The binder covers a mostly helical surface of a TetR-like C-terminal domain-containing protein from Bacillales. Aromatic and aliphatic side chains share this surface with three arginines, an aspartate and several small polar groups.

Target sequence: MEAFKQLFKSKIAAVESTTPEVALRQGWDDYVRFAAARPRIYAAMMGRLLEGAHIEAADQSYQTLVQNIQRVADEGKLAVSVQAAADLVWASANTASWLYVTAQIRKAPPPQLNVVELIRESVMQIILIQKPDADSK

Starting 75-residue minibinder: DEEFLRGFKEAIKALTNDELRRAIAEVADYAFAQFAYYFANVGIVSHAEYKELERRLDMADRQIKLIEEELARRS

Co-folded model of the target and the binder:
């Protein structure tokens, strides 16, 4: 019980010290990096999900993503619904992960880095209000 | 961890193919929980927690690899 209280306090402090849009990009990159480093685990995990396995940790993880996106919305920086943003972030991170993982399993060249960055930035461009200032006009 | 993996490699030779496939599923579910924990806590996980998470995922990957190699050896 005490460990959960300490983790909760640490989580709140870290979230408040990082802008939510930076946290989204960092989380996206870290998810893809973990998946690319562990292709067999990623493939097995996706296989379990495709078999209809219900994994409570995955549900909790998705709800935390939704909460982080809600922080973006609370700052007035979200251009779509919270649910749409959560689905887009999750789906795009898995798409990029799939490119890395399938290439490694098939012993093919990895995806070009600029393609992976385009996947990430295309999603962020859709879900974030990135040009409220007209300095780029 | 190398000594553990050596024992694991020998121990799985005693399992049936069905038991080996179930072991892969169990390791995958464990690894998924570790991924989900990290993804939910990105940005607030301590350096020590991050290193332990990486170790757990590396061990899970190596276990699945050993099981797959044993299944391939039998076919």
């Amino acid at each position: 019980m005490e460990a959960f209280k300490q983790l909760f306090k640490s989580k709140i402090a870290a979230v408040e010290s990082t802008t939510p849009e930076v946290a989204l990009r960092q989380g996206w990159d870290d998810y893809v990096r973990f998946a690319a480093a562990r292709p067999r685990i990623y493939a097995a995990m996706m296989g379990r999900l495709l078999e209809g396995a219900h994994i409570e940790a995955a549900d909790q993880s998705y709800q935390t993503l939704v909460q982080n996106i809600q922080r973006v919305a609370d700052e007035g920086k979200l251009a779509v619904s919270v649910q749409a943003a959560a689905d887009l972030v999750w789906a795009s991170a898995n798409t990029a992960s799939w490119l890395y993982v399938t290439a490694q399993i098939r012993k093919a060249p990895p995806p070009q880095l600029n393609v992976v960055e385009l996947i990430r930035e295309s999603v962020m461009q859709i879900i974030l209000i990135q040009k409220p200032d007209a300095d780029s006009k | 961890d190398e000594e553990f993996l050596r024992g694991f490699k020998e121990a799985i030779k005693a399992l049936t193919n069905d038991e080996l496939r179930r072991a892969i599923a169990e390791v995958a579910d464990y690894a998924f929980a570790q991924f989900a924990y990290y993804f939910a806590n990105v940005g607030i996980v301590s350096h020590a927690e991050y290193k332990e998470l990486e170790r757990r995922l590396d061990m899970a990957d190596r276990q699945i690899k050993l099981i797959e190699e044993e299944l391939a050896r039998r076919s």

The starting design meets the target through its second and third helices. Helix 2 lies across target F34, I41, A44 and M45 and reaches R48, while helix 3 covers target R38 and R40. All structures and binding outcomes here are computational estimates, and none has been measured. Swaps always refer to binder residues, and each mutant is built on and compared with the incumbent, the best design up to that point.

## Mutant 1: D29W+A31Y

Placed in the starting design, D29W+A31Y shifts predicted binding unfavorably. On helix 2, D29 forms a salt bridge with target R48, and A31 rests against target I41. The mutant has no reliable pose. Lost charge pairing or crowding by the rings could be responsible, and the starting design stays.

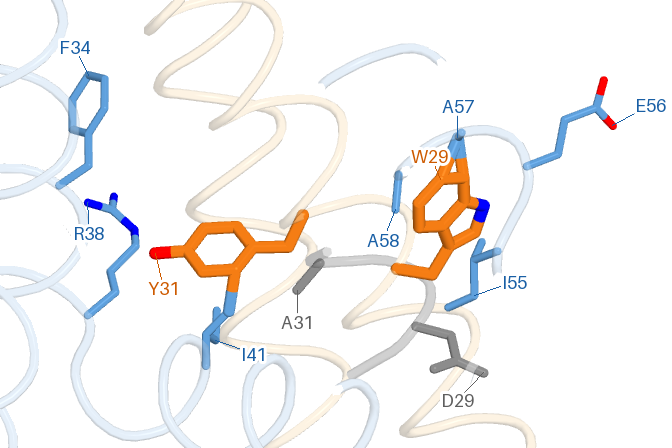
D29W+A31Y near target F34, I41 and I55, with old side chains in gray, new ones in orange and target residues in blue. The close-ups each come from a single predicted structure, whose polar contacts are dashed; a bond that most other predictions lack is treated as absent in the text.

## Mutant 2: E54M

Checked in silico, E54M looks like an upgrade. This helix 3 position only grazes target R38 with either side chain, but the binder's pose shifts. Methionine may suit the nearby nonpolar surface, although its own contacts do not explain the gain. The mutant becomes the incumbent.

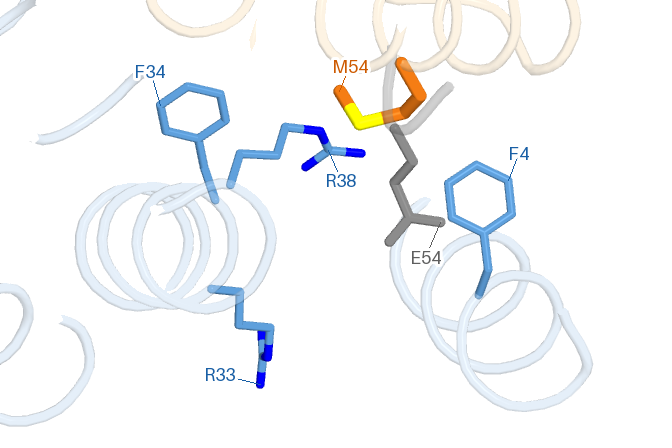
E54M beside target R33, F34 and R38.

## Mutant 3: L57V

Per the model, L57V probably impairs recognition of the target severely. L57 on helix 3 lies against target F34 and R38, whereas the valine mutant cannot be placed with confidence. Valine branches next to the backbone, which may suit both the helix and the local packing poorly.

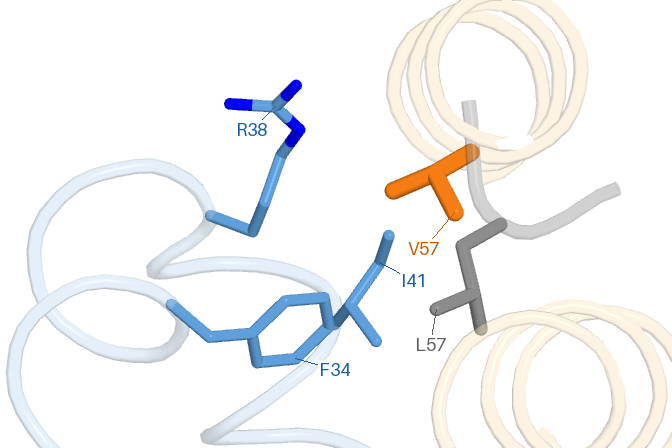
L57V with target F34, R38 and I41.

## Mutant 4: Y50L+L57V

Taken as a pair, Y50L+L57V appears to strongly disfavor modelled binding. Y50 on helix 3 has no lasting target contact, and the mutant finds no dependable pose. L57V alone has a similar effect, so little can be concluded about Y50L.

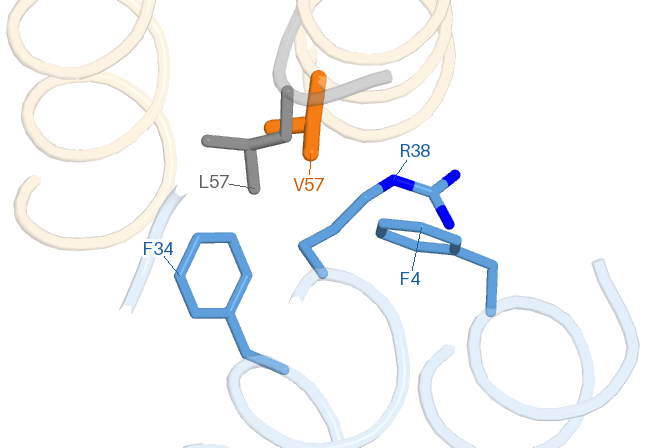
L57V, from the double swap, with target F4, F34 and R38.

## Mutant 5: A28K

Introduced into the incumbent, A28K shifts predicted binding sharply for the worse. A28 on helix 2 meets target A44, and two touching alanines leave little room. A long, charged lysine plausibly crowds this spot and repels the nearby target R48, though no trustworthy pose is available to show it.

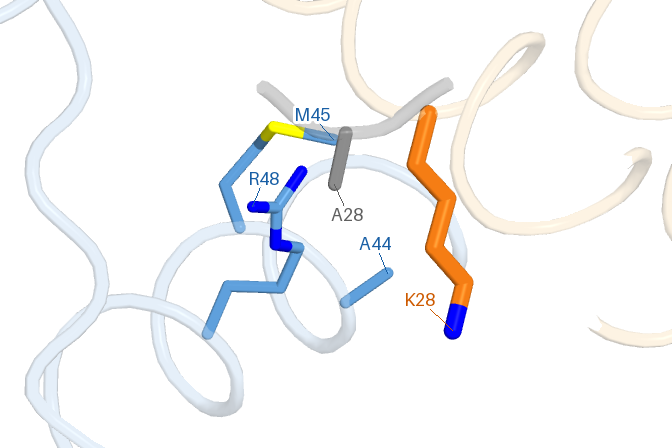
A28K facing target A44, M45 and R48.

## Mutant 6: F32M+H47F

In silico, F32M+H47F looks like a downgrade. F32 on helix 2 nestles among target M45, L49, I55 and A58, and methionine keeps these partners except L49. On helix 3, F47 reaches target F4, K5 and F8, where histidine has no stable contact. The added packing may fail to repay the loss of the ring at 32, but the swaps are not separated.

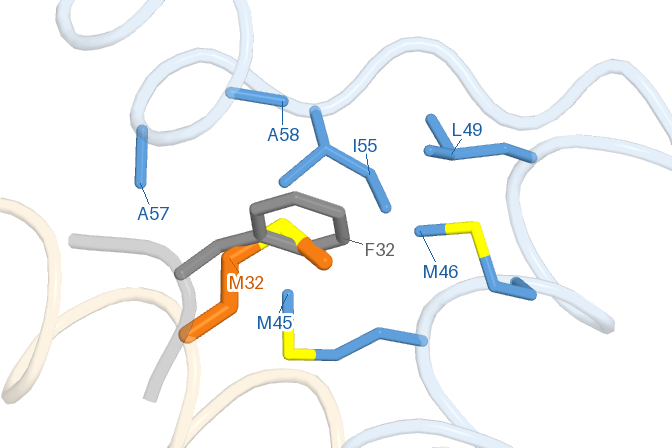
F32M among target M45, L49, I55 and A58.

## Mutant 7: A36L+D58T

According to the model, A36L+D58T probably weakens recognition a great deal. A36 on helix 2 sits against target A57, and D58 on helix 3 forms a salt bridge with target R38. The mutant's placement is uncertain. Leucine may overfill a tight space and threonine cannot supply the charge, so either could be at fault.

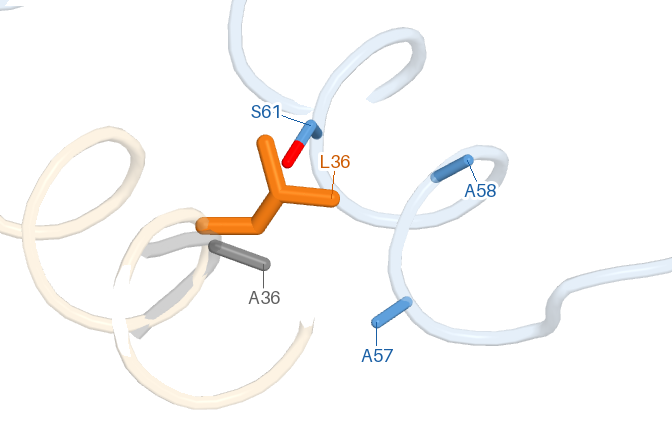
A36L near target A57, A58 and S61, with the mutant laid onto the incumbent's pose.

## Mutant 8: M54Y

Taken on its own, M54Y appears to disfavor predicted binding heavily. M54 only brushes target R38, yet tyrosine leaves the complex without a convincing arrangement. A rigid ring may fit less easily than flexible methionine or glutamate, although so light a contact hardly explains the size of the loss.

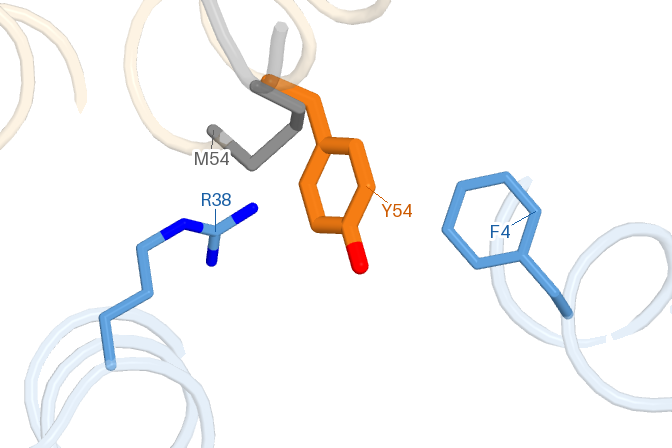
M54Y beside target F4 and R38.

## Mutant 9: K51Q

K51Q, when placed in the incumbent, brings a large unfavorable shift in computed binding. K51 on helix 3 makes no persistent contact with the target, but the mutant has no well-defined pose. The contacts do not explain this result.

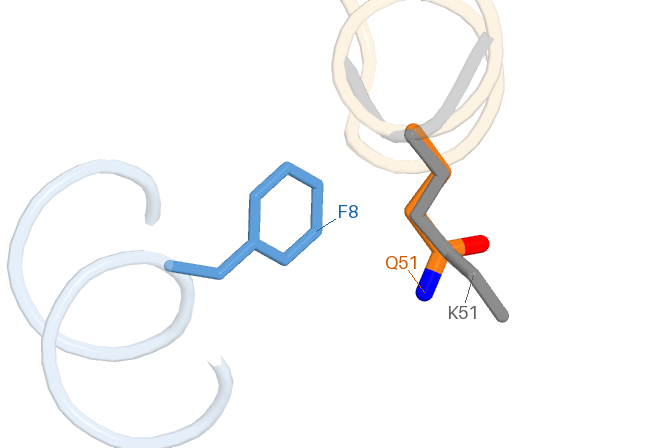
K51Q near target F8, with the mutant laid onto the incumbent's pose.

## Mutant 10: D29L+E68H

Assessed computationally, D29L+E68H looks like a major downgrade. In the incumbent, D29 pairs with target R48 and touches target I55, while E68 on helix 3 just reaches target R40. The mutant removes both acids and docks unreliably. The salt bridge seems the costlier loss, though this pair cannot establish that.

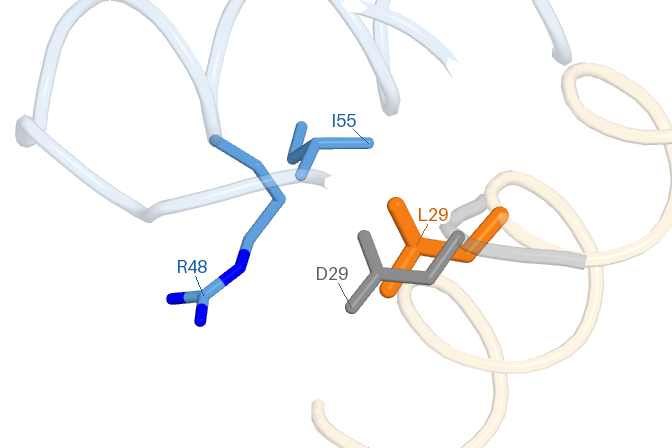
D29L with target R48 and I55.

## Mutant 11: A40N+K51W

Per the model, A40N+K51W probably impairs recognition. On helix 2, asparagine replaces alanine's packing against target T64 with a hydrogen bond, while position 51 still has no steady partner. Elsewhere, binder D58 loses its salt bridge to target R38. That loss may outweigh the new bond, but it cannot be assigned to either swap.

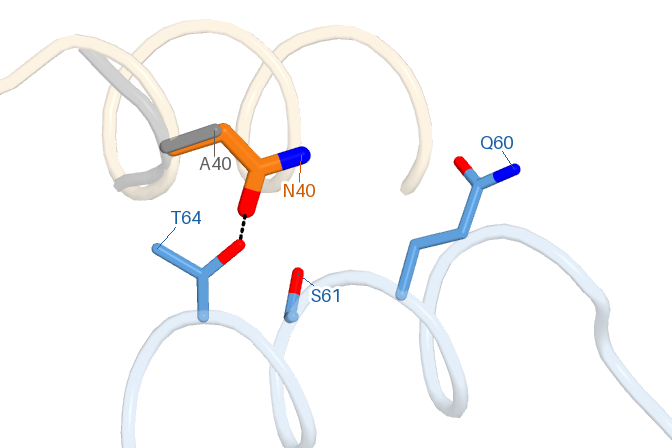
A40N beside target Q60, S61 and T64.

## Mutant 12: F32V+H47F

Taken together, F32V+H47F appears to disfavor modelled binding greatly. The nonpolar packing of binder F32 gives way to an uncertain pose. Mutant 6 also carries H47F and fares less badly, so the difference points to position 32, where short, branched valine presumably fills the space less well than methionine.

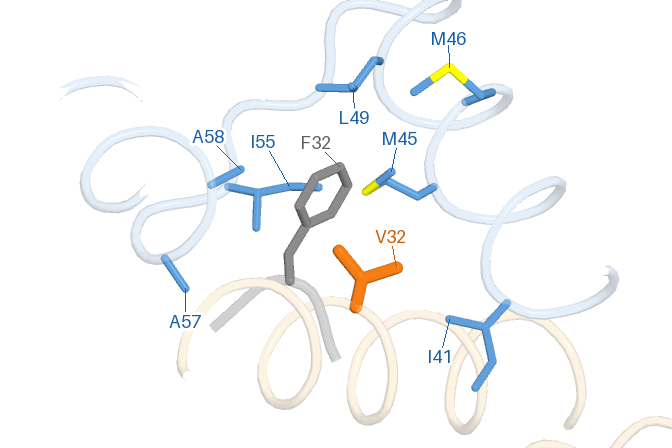
F32V among target M45, L49, I55 and A58.

## Mutant 13: D29Y

Set into the incumbent, D29Y shifts predicted binding steeply downward. Tyrosine can form hydrogen bonds but cannot reproduce aspartate's salt bridge to target R48, and no credible pose emerges. As a single swap, it shows that position 29 is sensitive in its own right.

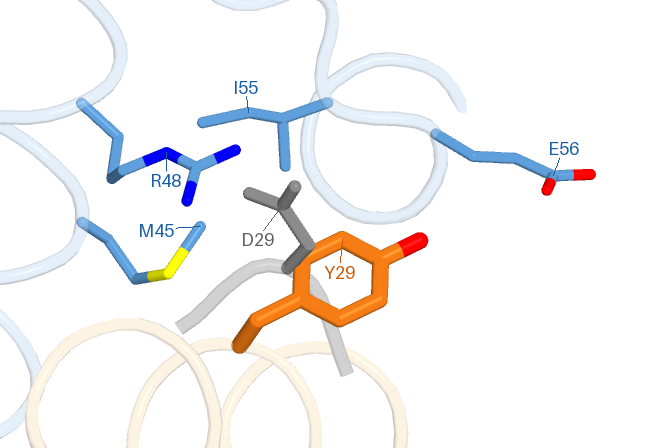
D29Y near target M45, R48 and I55.

## Mutant 14: D29F

Checked in silico, D29F looks like a severe downgrade. Phenylalanine could in principle lie against target I55, as aspartate does, but the binder again lacks a settled position. Every replacement tried here is larger and uncharged, which suggests that target R48 is best met by a compact acid.

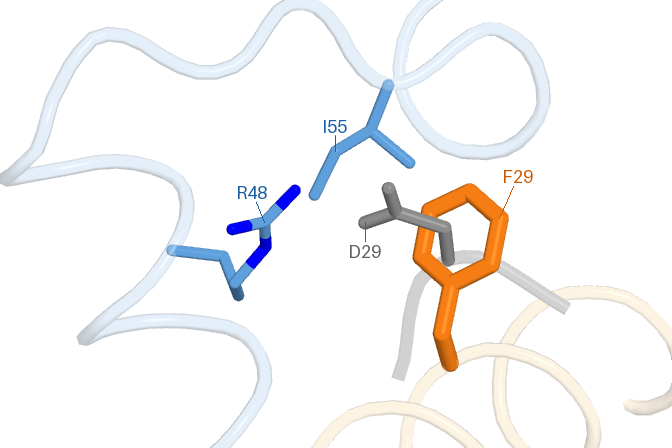
D29F with target R48 and I55.

## Mutant 15: F39Q

The model indicates that F39Q probably enhances recognition greatly. F39 on helix 2 leans on target G27 and Y31, whereas glutamine forms a hydrogen bond with target S61. Binder F32 also trades target L49 and I55 for Y31, F34 and A57, and binder A28 leaves target A44. The amide may both satisfy the serine hydroxyl and let F32 settle against the target's aromatic rings. The incumbent now carries E54M+F39Q.

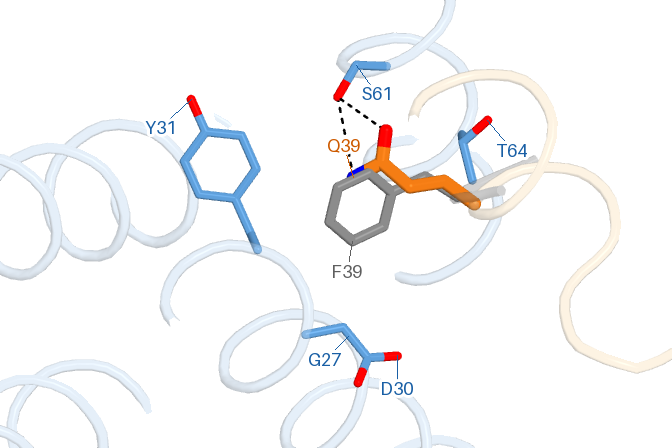
F39Q with target G27, Y31, S61 and T64.

## Mutant 16: A40W

On its own, A40W appears to disfavor predicted binding strongly. A40 only skims target Q60 and T64. Tryptophan presses against target S61, T64 and L65 and adds a backbone hydrogen bond with target N68, but the pose moves. Binder A28 returns to target A44, and binder F32 gives up target Y31, F34 and A57 for L49 and I55. The bulky ring seems to undo the seating gained with F39Q.

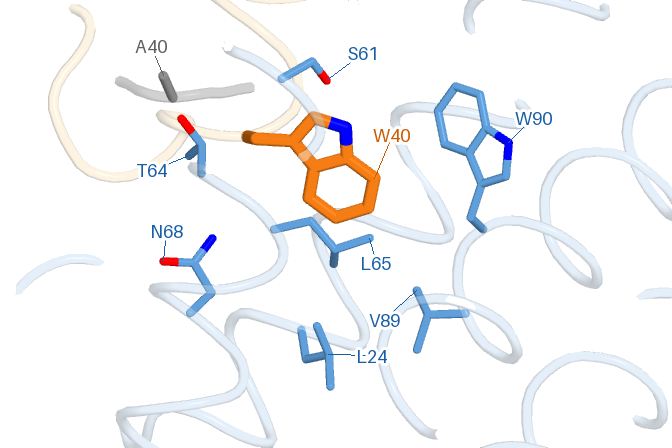
A40W near target S61, T64, L65 and N68, with the old binder laid onto the new pose.

## Mutant 17: A31G+L57A

Placed in the incumbent, A31G+L57A shifts predicted binding favorably. Where A31 rests on target I41, glycine only grazes target F34 and I41. Binder A57 keeps leucine's contact with target F34 but lets go of R38. Meanwhile, binder M54 gains packing against target F34, and binder A28 loses target M45.

Smaller residues may let the helices sit closer, though neither swap can be credited alone. The contrast with L57V could reflect alanine's better fit in a helix or the changed background. Both swaps are carried forward.

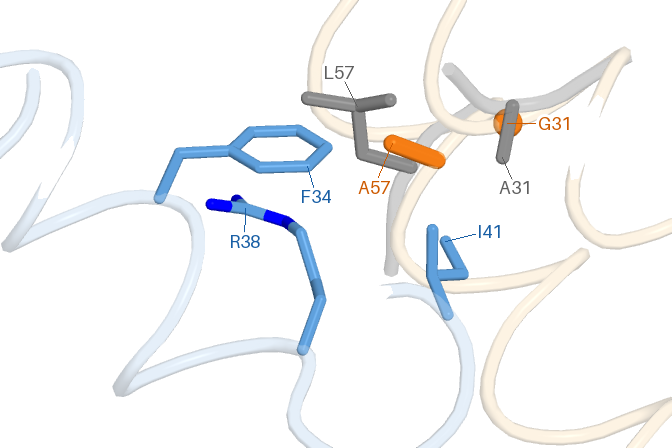
A31G+L57A facing target F34, R38 and I41.

## Mutant 18: Y50R+K65R

In silico, Y50R+K65R looks like an even trade. Position 50 has no consistent target contact with either side chain. Farther along helix 3, R65 lies against target R40 as lysine does, keeping both the packing and the closeness of like charges. The incumbent stays.

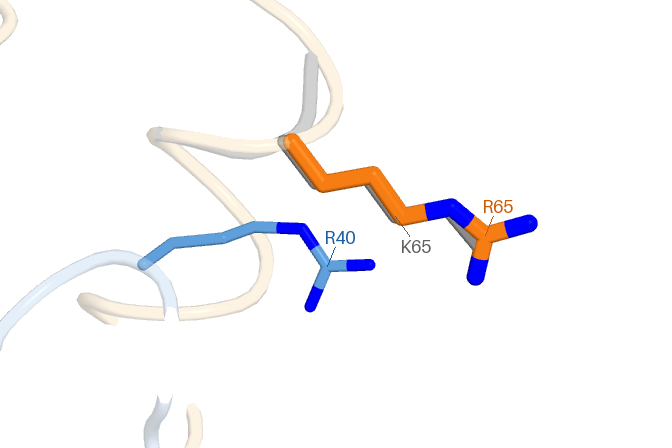
K65R beside target R40.

## Mutant 19: F35W+V42K

Per the model, F35W+V42K probably leaves recognition about as it is. On helix 2, tryptophan keeps phenylalanine's contacts with target D30, Y31 and F34 and adds a hydrogen bond to target S61. In the binder's loop, K42 forms a salt bridge with target D30, where valine has no regular partner. Binder Q39 gains contacts with target T64 and the S61 backbone, but binder F32 loses target F34. That loss and the cost of stripping water from polar groups may offset the gains, and the swaps are not kept.

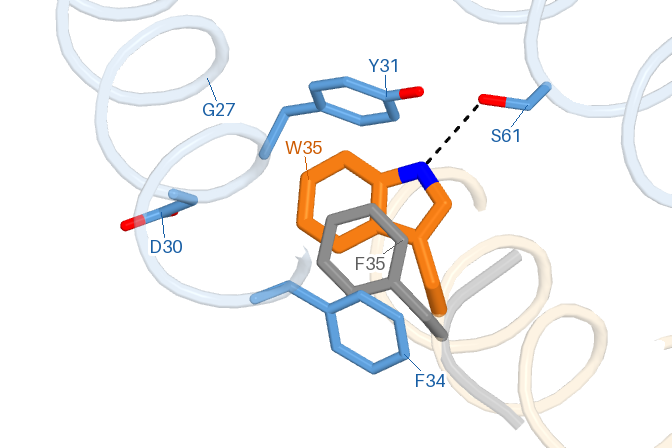
F35W among target D30, Y31, F34 and S61.

## The preferred design and its interface

The best design overall is mutant 17, which carries A31G+F39Q+E54M+L57A. It ranks far above the start in predicted binding, and its interface is modelled with confidence.

Final sequence: DEEFLRGFKEAIKALTNDELRRAIAEVADYGFAQFAYYQANVGIVSHAEYKELMRRADMADRQIKLIEEELARRS

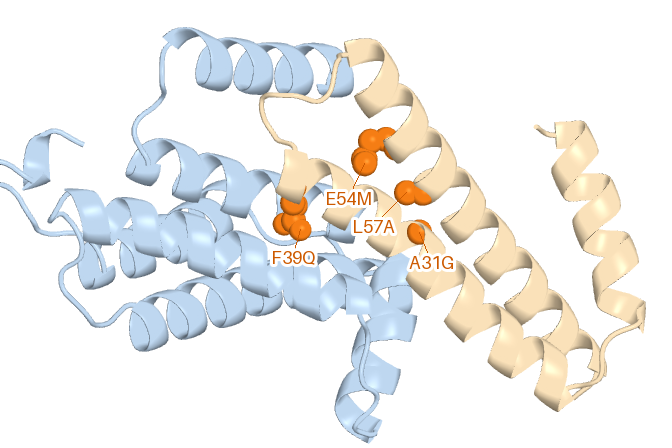
The final complex, with the target in pale blue, the binder in pale orange and the side chains that differ from the start as orange spheres.

The predictions favor an aromatic center on helix 2, with F32 and F35 against target Y31 and F34, and F32 also reaching target M45. Tryptophan seems tolerated at 35, at least alongside V42K. Around this center, acids meet the target's arginines: binder D29 pairs with R48, D58 with R38 and D61 with R40. Of these acids, only D29 is tested by single swaps. A polar amide at 39, bonded to target S61, is much preferred to phenylalanine, and binder Y38 adds a hydrogen bond to target D30.

The predictions also favor flexible methionine at 54 and the small G31 and A57 together, all near target F34. They argue against replacing D29 with a large neutral residue, giving up the ring at 32, or placing valine at 57 or tyrosine at 54. Alanine is the safer choice at 28 and 40, and possibly at 36, while K51 is best kept for reasons the contacts do not reveal. Added contacts are no assurance of better predicted binding, especially when they disturb the packing of binder F32 or an existing salt bridge.